Today's target is the pilus assembly protein CpaE from Agreia, possibly just one domain of it, and the binder is a 93-residue minibinder. Everything here, structures and binding effects alike, is computed; nothing has been measured.

Target sequence: MITVELARSLRDAGLVWKPASGDRFSIDTPAFDPEALDAEVFTVSDMTIEAQHYPTGTILGFNGTTEWALDSVELNEALWLPREDQLREMLRGAFRSLVRLETSEDAAPEYRVDIVFRGAPSSHTAADPAEAYGRAVLTLVSASSAAL

Starting design: NGLTLRELLEVFREYVNNPEKQDEIVKEAYKRVKNSAKITRELFFLFMYKVYKAKESVDKMNLSEEEKKKLIKERIEEVLERFERFINFLLSQ

A model of the two together, with the target as the first chain:
Amino acid sequence: MITVELARSLRDAGLVWKPASGDRFSIDTPAFDPEALDAEVFTVSDMTIEAQHYPTGTILGFNGTTEWALDSVELNEALWLPREDQLREMLRGAFRSLVRLETSEDAAPEYRVDIVFRGAPSSHTAADPAEAYGRAVLTLVSASSAAL
Amino acid sequence: NGLTLRELLEVFREYVNNPEKQDEIVKEAYKRVKNSAKITRELFFLFMYKVYKAKESVDKMNLSEEEKKKLIKERIEEVLERFERFINFLLSQ
């Protein structure tokens, strides 16, 4: 799973989340000091959590009772944690390769995602493939936002 | 090792009834929350989120500090009642 830091970078660069079943998110609000508490990861589901669209905004509602569902996490305080498959899909035609790099027997694995975007190649390395994909996606999202 | 739903509800009651110890109560509970069932962990963080939103809402009001403290207490008692009903519903399943 990508880090919260990378997920924030993606959001700040303009990645838009349309919540759907199976999506993962954390609550990202000043009240939750990341050094004091580990962030809990929530899953959007048709049983417990669903997106609810109101004129005042979108909230993530918990299904269980009508009372419960009406009073939930606001979308702007929920930080999407895209899955590896979602990040790979966002790369579309920019994607070139995912490579597991040679590391010593006792070292953590390293992965490199290679992309070409608007003719410019780049490589993004991380110990987790999702993080490597996410760094690549950040390049695309950041370049698109800067151009517009 | 982890918290049961009943133990979680007792944590929430203790939190609401002991405002001067709220930070201490949360820190102690969190040590067990990480080993708890997913629904228990989700309810813990949702409760903390709802308490935060209640405090944030009151803090924006043009009220004295004494009036804010009283209203915050009333609002987080309402949060507790809602979580208690939901936890009791889950326990009845």

Let's look at how the starting design sits. The binder's helix 3 supplies most of the contacts. Near one end of the site, its K38 and R41 form salt bridges with target E40, and E42 lies against target F42. L43 and L46 reach target W68, F45 covers target L37, and M48 meets target F32. Further along helix 3, Y49 packs among target I27, F32, V73 and E77, with hydrogen bonds to E77 and to the backbone of E74. K53 pairs with target E77, while E56 places a like charge near it. Helix 2 adds Y30, which touches target L37 and D38. Helix 4 brings F83 and F86 to target W68.

For each trial, try to guess the result before I give it.

**Trial 1: Y49V/R82P**

We start with two substitutions. Y49, on helix 3, has the packing and the two hydrogen bonds just described. R82, on helix 4, makes only slight contact with target E67 and W68. Valine replaces the tyrosine and proline the arginine.

The pair is predicted to impair binding, so the starting design remains the current lead. The model can't place the new complex reliably, so there are no new contacts to read. A plausible reason is that valine has neither the ring nor the hydroxyl that tyrosine offers, though proline in a helix may also do harm.

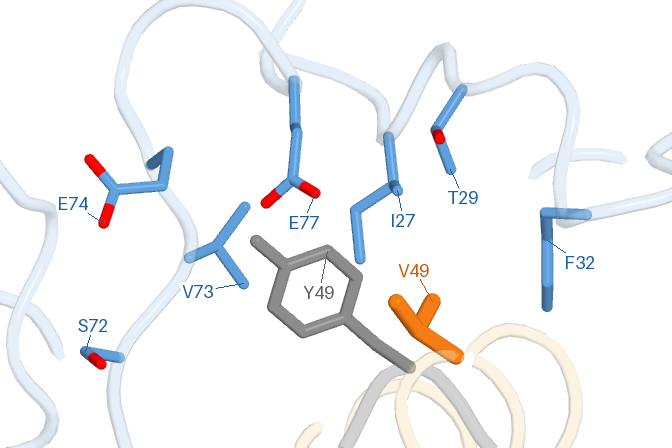
Y49V, with the old side chain in gray, the new one in orange, and target residues I27, T29, F32, S72, V73, E74 and E77 in blue. These views use one predicted model apiece and draw its polar contacts as dashes; the text follows the consensus of the predictions, so the two can differ.

**Trial 2: E42H/F86M/F89Y**

Next come three substitutions. E42, on helix 3, packs against target F42. F86, on helix 4, packs on target G64 and W68. F89, further along helix 4, has no lasting target contact.

This trio is predicted to improve binding and becomes the current lead. H42 now hydrogen-bonds to target E40 and to the backbone of V41, and still packs on F42. M86 keeps W68, and Y89 still touches nothing steadily. K38 gives up its contacts with E40 and V41, while K27 gains packing on target A36. Removing a negative charge beside target E40 probably helps, but the three changes are not separated.

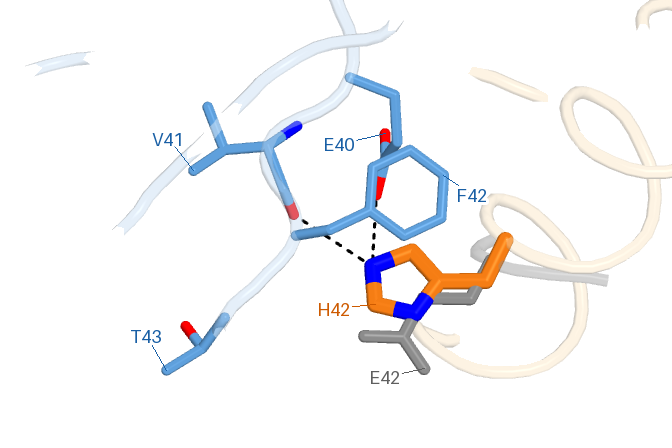
E42H beside target residues E40, V41, F42 and T43.

**Trial 3: F45R/L46V**

Both substitutions fall on helix 3. In the current lead, F45 packs on target F32, L37 and E40, and its neighbor L46 packs on target F42. Arginine replaces the first, valine the second.

The modelled interaction gets much weaker, and the current lead stays. No dependable placement comes out, so the new contacts are unknown. Arginine's charge is likely a poor match for the greasy F32 and L37, even with E40 close by; the smaller valine may add to the loss.

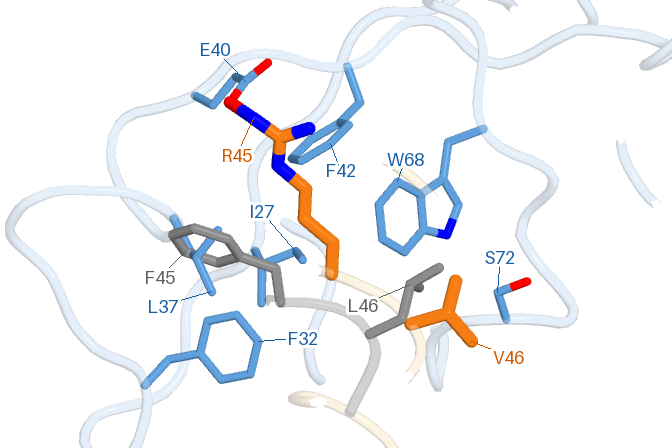
F45R/L46V with target residues I27, F32, L37, E40, F42, W68 and S72.

**Trial 4: L46M/R82D**

We return to L46, still packed on target F42, and this time try methionine. On helix 4, R82, which now packs on target L70, becomes aspartate.

The modelled interaction gets stronger, and both substitutions are carried forward. M46 touches target F42, W68, S72 and V73, while D82 has no steady partner. Methionine's longer, flexible side chain plausibly explains the wider contact. The whole pose also shifts, though, so the gain can't be assigned to either change.

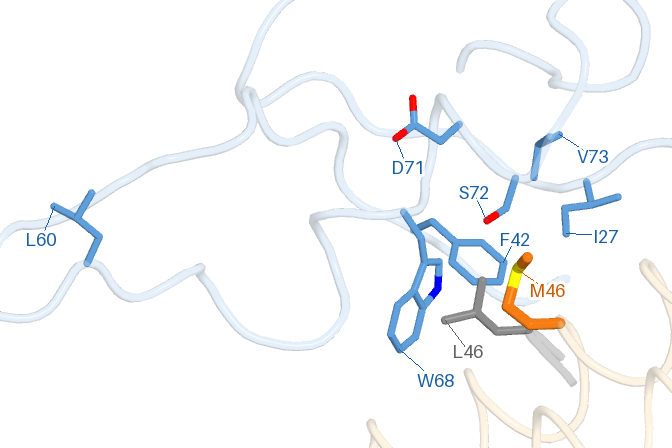
L46M with target residues I27, F42, L60, W68, D71, S72 and V73.

**Trial 5: M48I/E56R**

Two more helix 3 positions change. M48 packs on target F32. E56 sits near target E77, acid facing acid. They become isoleucine and arginine.

The pair is predicted to improve binding and is the new current lead. I48 keeps its hold on F32, and R56 makes no steady contact. Elsewhere V26 reaches target L37, K27 pairs with target D33, and Y52 packs on target P30, while Y30 loses A36. Relief of the repulsion near E77 is a reasonable guess, but the trial doesn't isolate it.

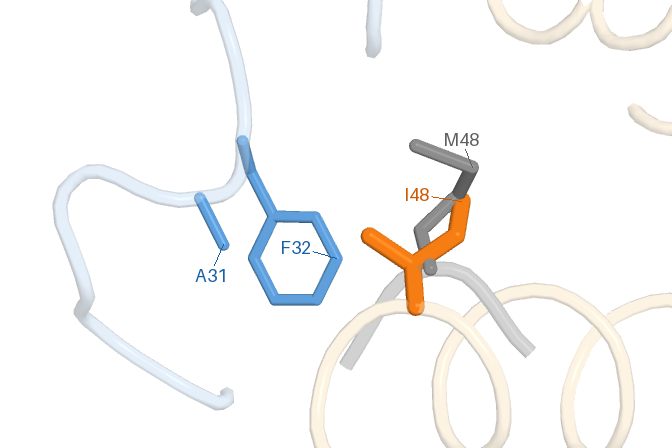
M48I with target residues A31 and F32.

**Trial 6: Y49A/Y89F**

Y49 is back, now packed on target I27, T29, V73 and E77, with its hydrogen bonds to E77 and the E74 backbone intact. It becomes alanine. On helix 4, Y89 has come to rest on target Q52, and it becomes phenylalanine.

Binding is predicted to be far poorer, so the current lead holds. The model again offers no trustworthy placement. Alanine is too small to fill tyrosine's space and can't make its side-chain hydrogen bonds, which fits the loss. Y89F may contribute too.

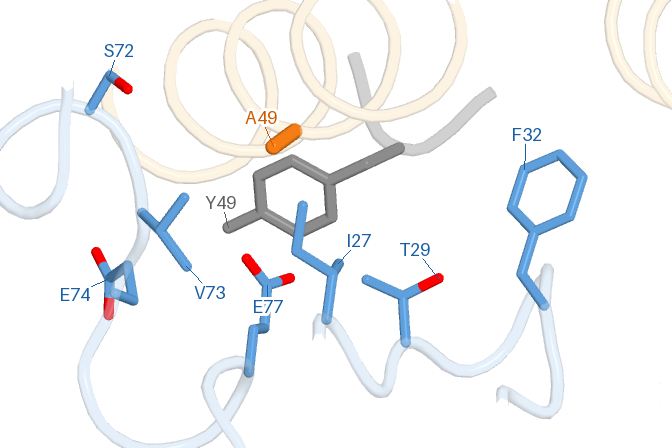
Y49A with target residues I27, T29, F32, S72, V73, E74 and E77.

**Trial 7: I39R/Y49V**

Here Y49V returns with a different partner. Y49 has the same contacts as in the previous trial. I39, near the start of helix 3, packs on target T66 and becomes arginine.

The combination is predicted to impair binding severely, and the current lead is unchanged. Neither new side chain can be placed with confidence. Losing tyrosine's ring and hydroxyl may matter here as well, but a bulky charge at position 39 is an equally open explanation.

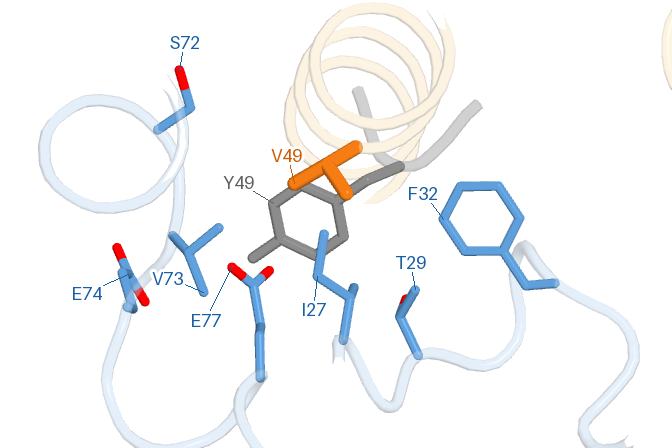
Y49V with target residues I27, T29, F32, S72, V73, E74 and E77.

**Trial 8: I39N/F45M**

I39, against target T66, now becomes asparagine. F45, over target F32, L37 and E40, becomes methionine.

The modelled interaction gets much weaker; the current lead stays. Interestingly, M45 keeps all three of its target neighbors. N39 only grazes target T65, and on helix 2 the contacts of V26 with L37 and of K27 with D33 and A36 disappear. Polar asparagine probably packs less well than isoleucine, though methionine's share of the loss remains unknown.

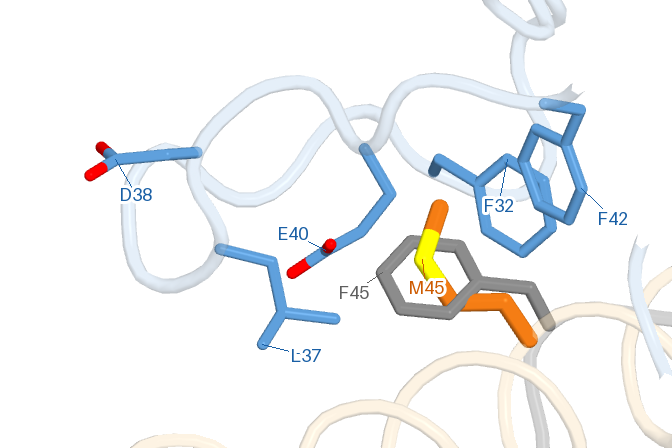
F45M with target residues F32, L37, D38, E40 and F42.

**Trial 9: H42M/D82R**

H42 hydrogen-bonds to target E40 and the V41 backbone, and packs on E40, F42 and W68. It becomes methionine. D82, on helix 4, now packs on target P55 and reverts to arginine.

This is predicted to impair binding by a wide margin, so neither substitution is kept. M42 retains only F42. R82 gains a salt bridge with target D71, and K50 packs there too, yet M46 loses F42 as the pose shifts. Methionine can't replace histidine's hydrogen bonds, a likely part of the cost.

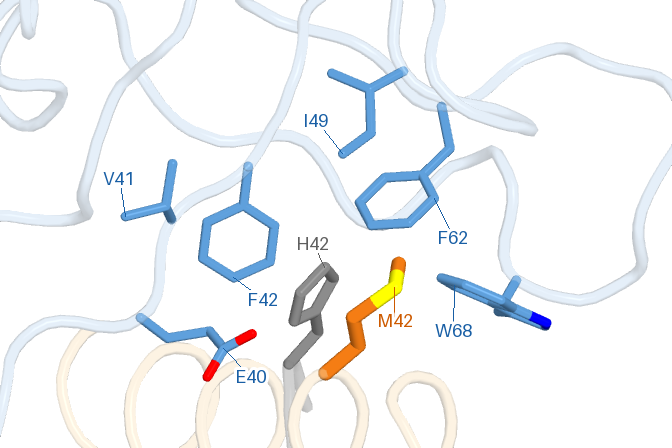
H42M with target residues E40, V41, F42, I49, F62 and W68.

**Trial 10: L43V/R85M**

On helix 3, L43 packs on target W68, and valine takes its place. On helix 4, R85 just brushes target Y54 and becomes methionine.

The modelled interaction gets weaker, and the current lead survives. V43 no longer reaches W68 and has only a faint touch on T65; M85 has no steady contact. K53 also stops packing on target E77. Valine's shorter side chain probably accounts for the lost tryptophan contact.

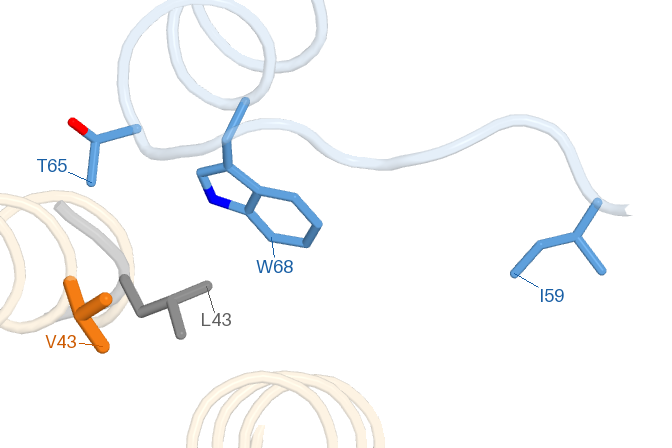
L43V with target residues I59, T65 and W68.

**Trial 11: F45Y/M86R/Y89F**

Three substitutions again. F45 covers target F32, L37 and E40; M86, on helix 4, packs on target Y54 and I59; Y89 rests on target Q52.

Together they are predicted to impair binding heavily, and the current lead stands. Y45 keeps every neighbor and even gains a hydrogen bond to the backbone of D38. F89 touches Q52 and Y54. R86 leaves Y54 and I59 for W68, while contacts of K27, M46 and K50 are lost elsewhere. Arginine's charge may suit that nonpolar patch badly, but the trio can't be untangled.

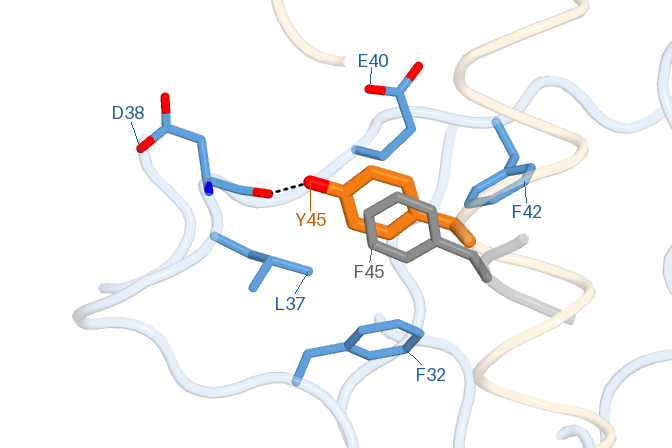
F45Y with target residues F32, L37, D38, E40 and F42.

**Trial 12: R41Q/M86N**

R41, on helix 3, packs on target E40 and forms a salt bridge with it. Glutamine replaces it. M86, against target Y54 and I59, becomes asparagine.

Predicted binding falls sharply, leaving the current lead in place. Q41 scarcely meets E40, N86 has no steady contact, and K53 loses its packing on E77. Glutamine has no charge with which to keep the salt bridge, and asparagine is shorter than methionine; either could matter.

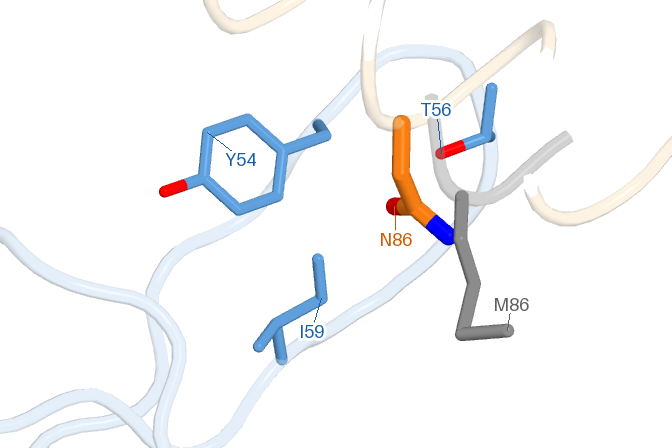
M86N with target residues Y54, T56 and I59.

**Trial 13: K38R/M86Q**

K38, on helix 3, now forms a salt bridge with target E67, and arginine keeps its positive charge. M86, on target Y54 and I59, becomes glutamine, longer than the asparagine just tried.

Predicted binding is essentially unchanged, so the current lead is retained. R38 has no steady partner, and Q86 packs on W68 instead. The contacts don't explain why losing the E67 salt bridge costs so little.

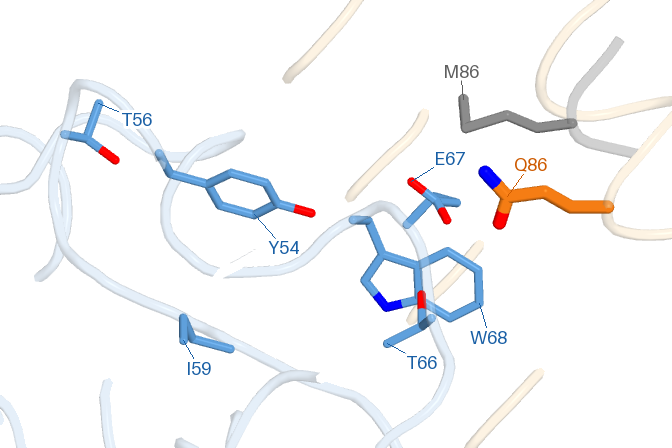
M86Q with target residues Y54, T56, I59, T66, E67 and W68.

**Trial 14: H42L/Y89F**

H42, with its hydrogen bonds to target E40 and the V41 backbone, becomes leucine. Y89, on target Q52, becomes phenylalanine.

The modelled interaction gets far weaker, and the current lead remains. L42 holds only F42, F89 moves to I59, and the pose shifts; M46 loses F42 and W68, and K50 its bond to the S72 backbone. Like methionine, leucine lacks the polar groups for histidine's hydrogen bonds, a probable factor.

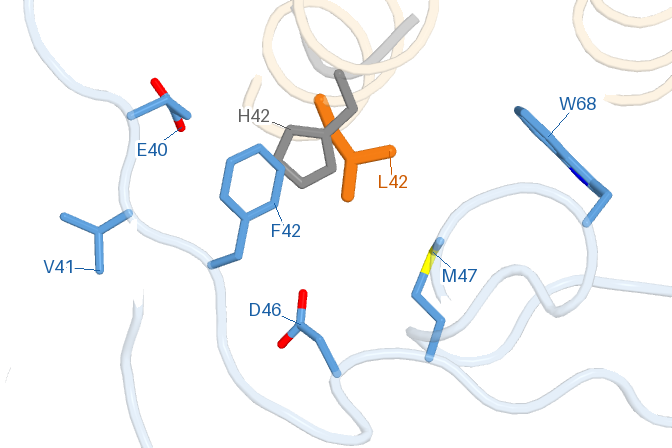
H42L with target residues E40, V41, F42, D46, M47 and W68.

**Trial 15: F45V/K50R**

F45, over target F32, L37 and E40, becomes valine. K50, also on helix 3, hydrogen-bonds to the backbones of target T56 and S72, and becomes arginine.

The pair is predicted to impair binding greatly, and the current lead is kept. V45 touches L37, E40 and F42 but not F32, and R50 has no steady contact. The pose shifts: Y30 and Y52 gain contacts, while V26 and K27 lose theirs. Valine's smaller size likely explains the missing F32 contact.

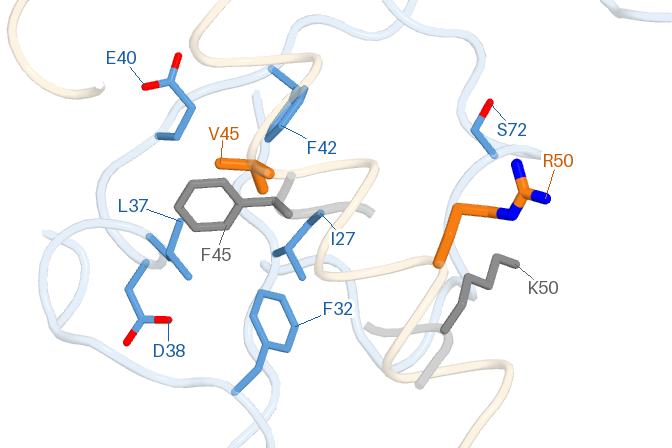
F45V/K50R with target residues I27, F32, L37, D38, E40, F42 and S72.

**Where the design ends up**

The overall best is the lead set in trial 5, carrying E42H/L46M/M48I/E56R/R82D/F86M/F89Y. It is predicted to bind far better than the starting design.

Final design: NGLTLRELLEVFREYVNNPEKQDEIVKEAYKRVKNSAKITRHLFFMFIYKVYKAKRSVDKMNLSEEEKKKLIKERIEEVLEDFERMINYLLSQ

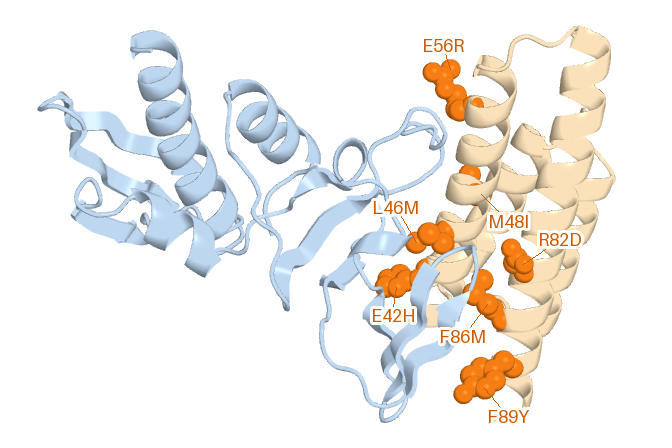
The whole final complex, with the target in pale blue, the binder in pale orange, and side chains that differ from the start as orange spheres.

**What this target wants from a binder**

The predictions favor a helix like helix 3 as the core of the interface. At position 49 they favor tyrosine, whose ring and hydroxyl serve target I27, V73, E74 and E77; valine and alanine fare worse, though always alongside another change. At 42, histidine suits target E40, V41 and F42 better than methionine or leucine appear to, with the same caution.

For greasy contacts, they favor phenylalanine at 45, leucine at 43, methionine at 46 and isoleucine at 39. Every replacement tried at 45 loses ground, even those that keep its contacts, but none was tested alone. Position 86 tolerates methionine or glutamine; arginine and asparagine appear only in losing combinations.

Charge matters as well. Target E40, E67, E74 and E77 favor positive partners such as R41 and K53, and an acid facing them is best avoided. At 38, lysine and arginine look interchangeable. Aspartate at 82 belongs to the best design, but its own contribution is unresolved, as is that of tyrosine at 89. Above all, a new contact is no guarantee: several losing designs gained one.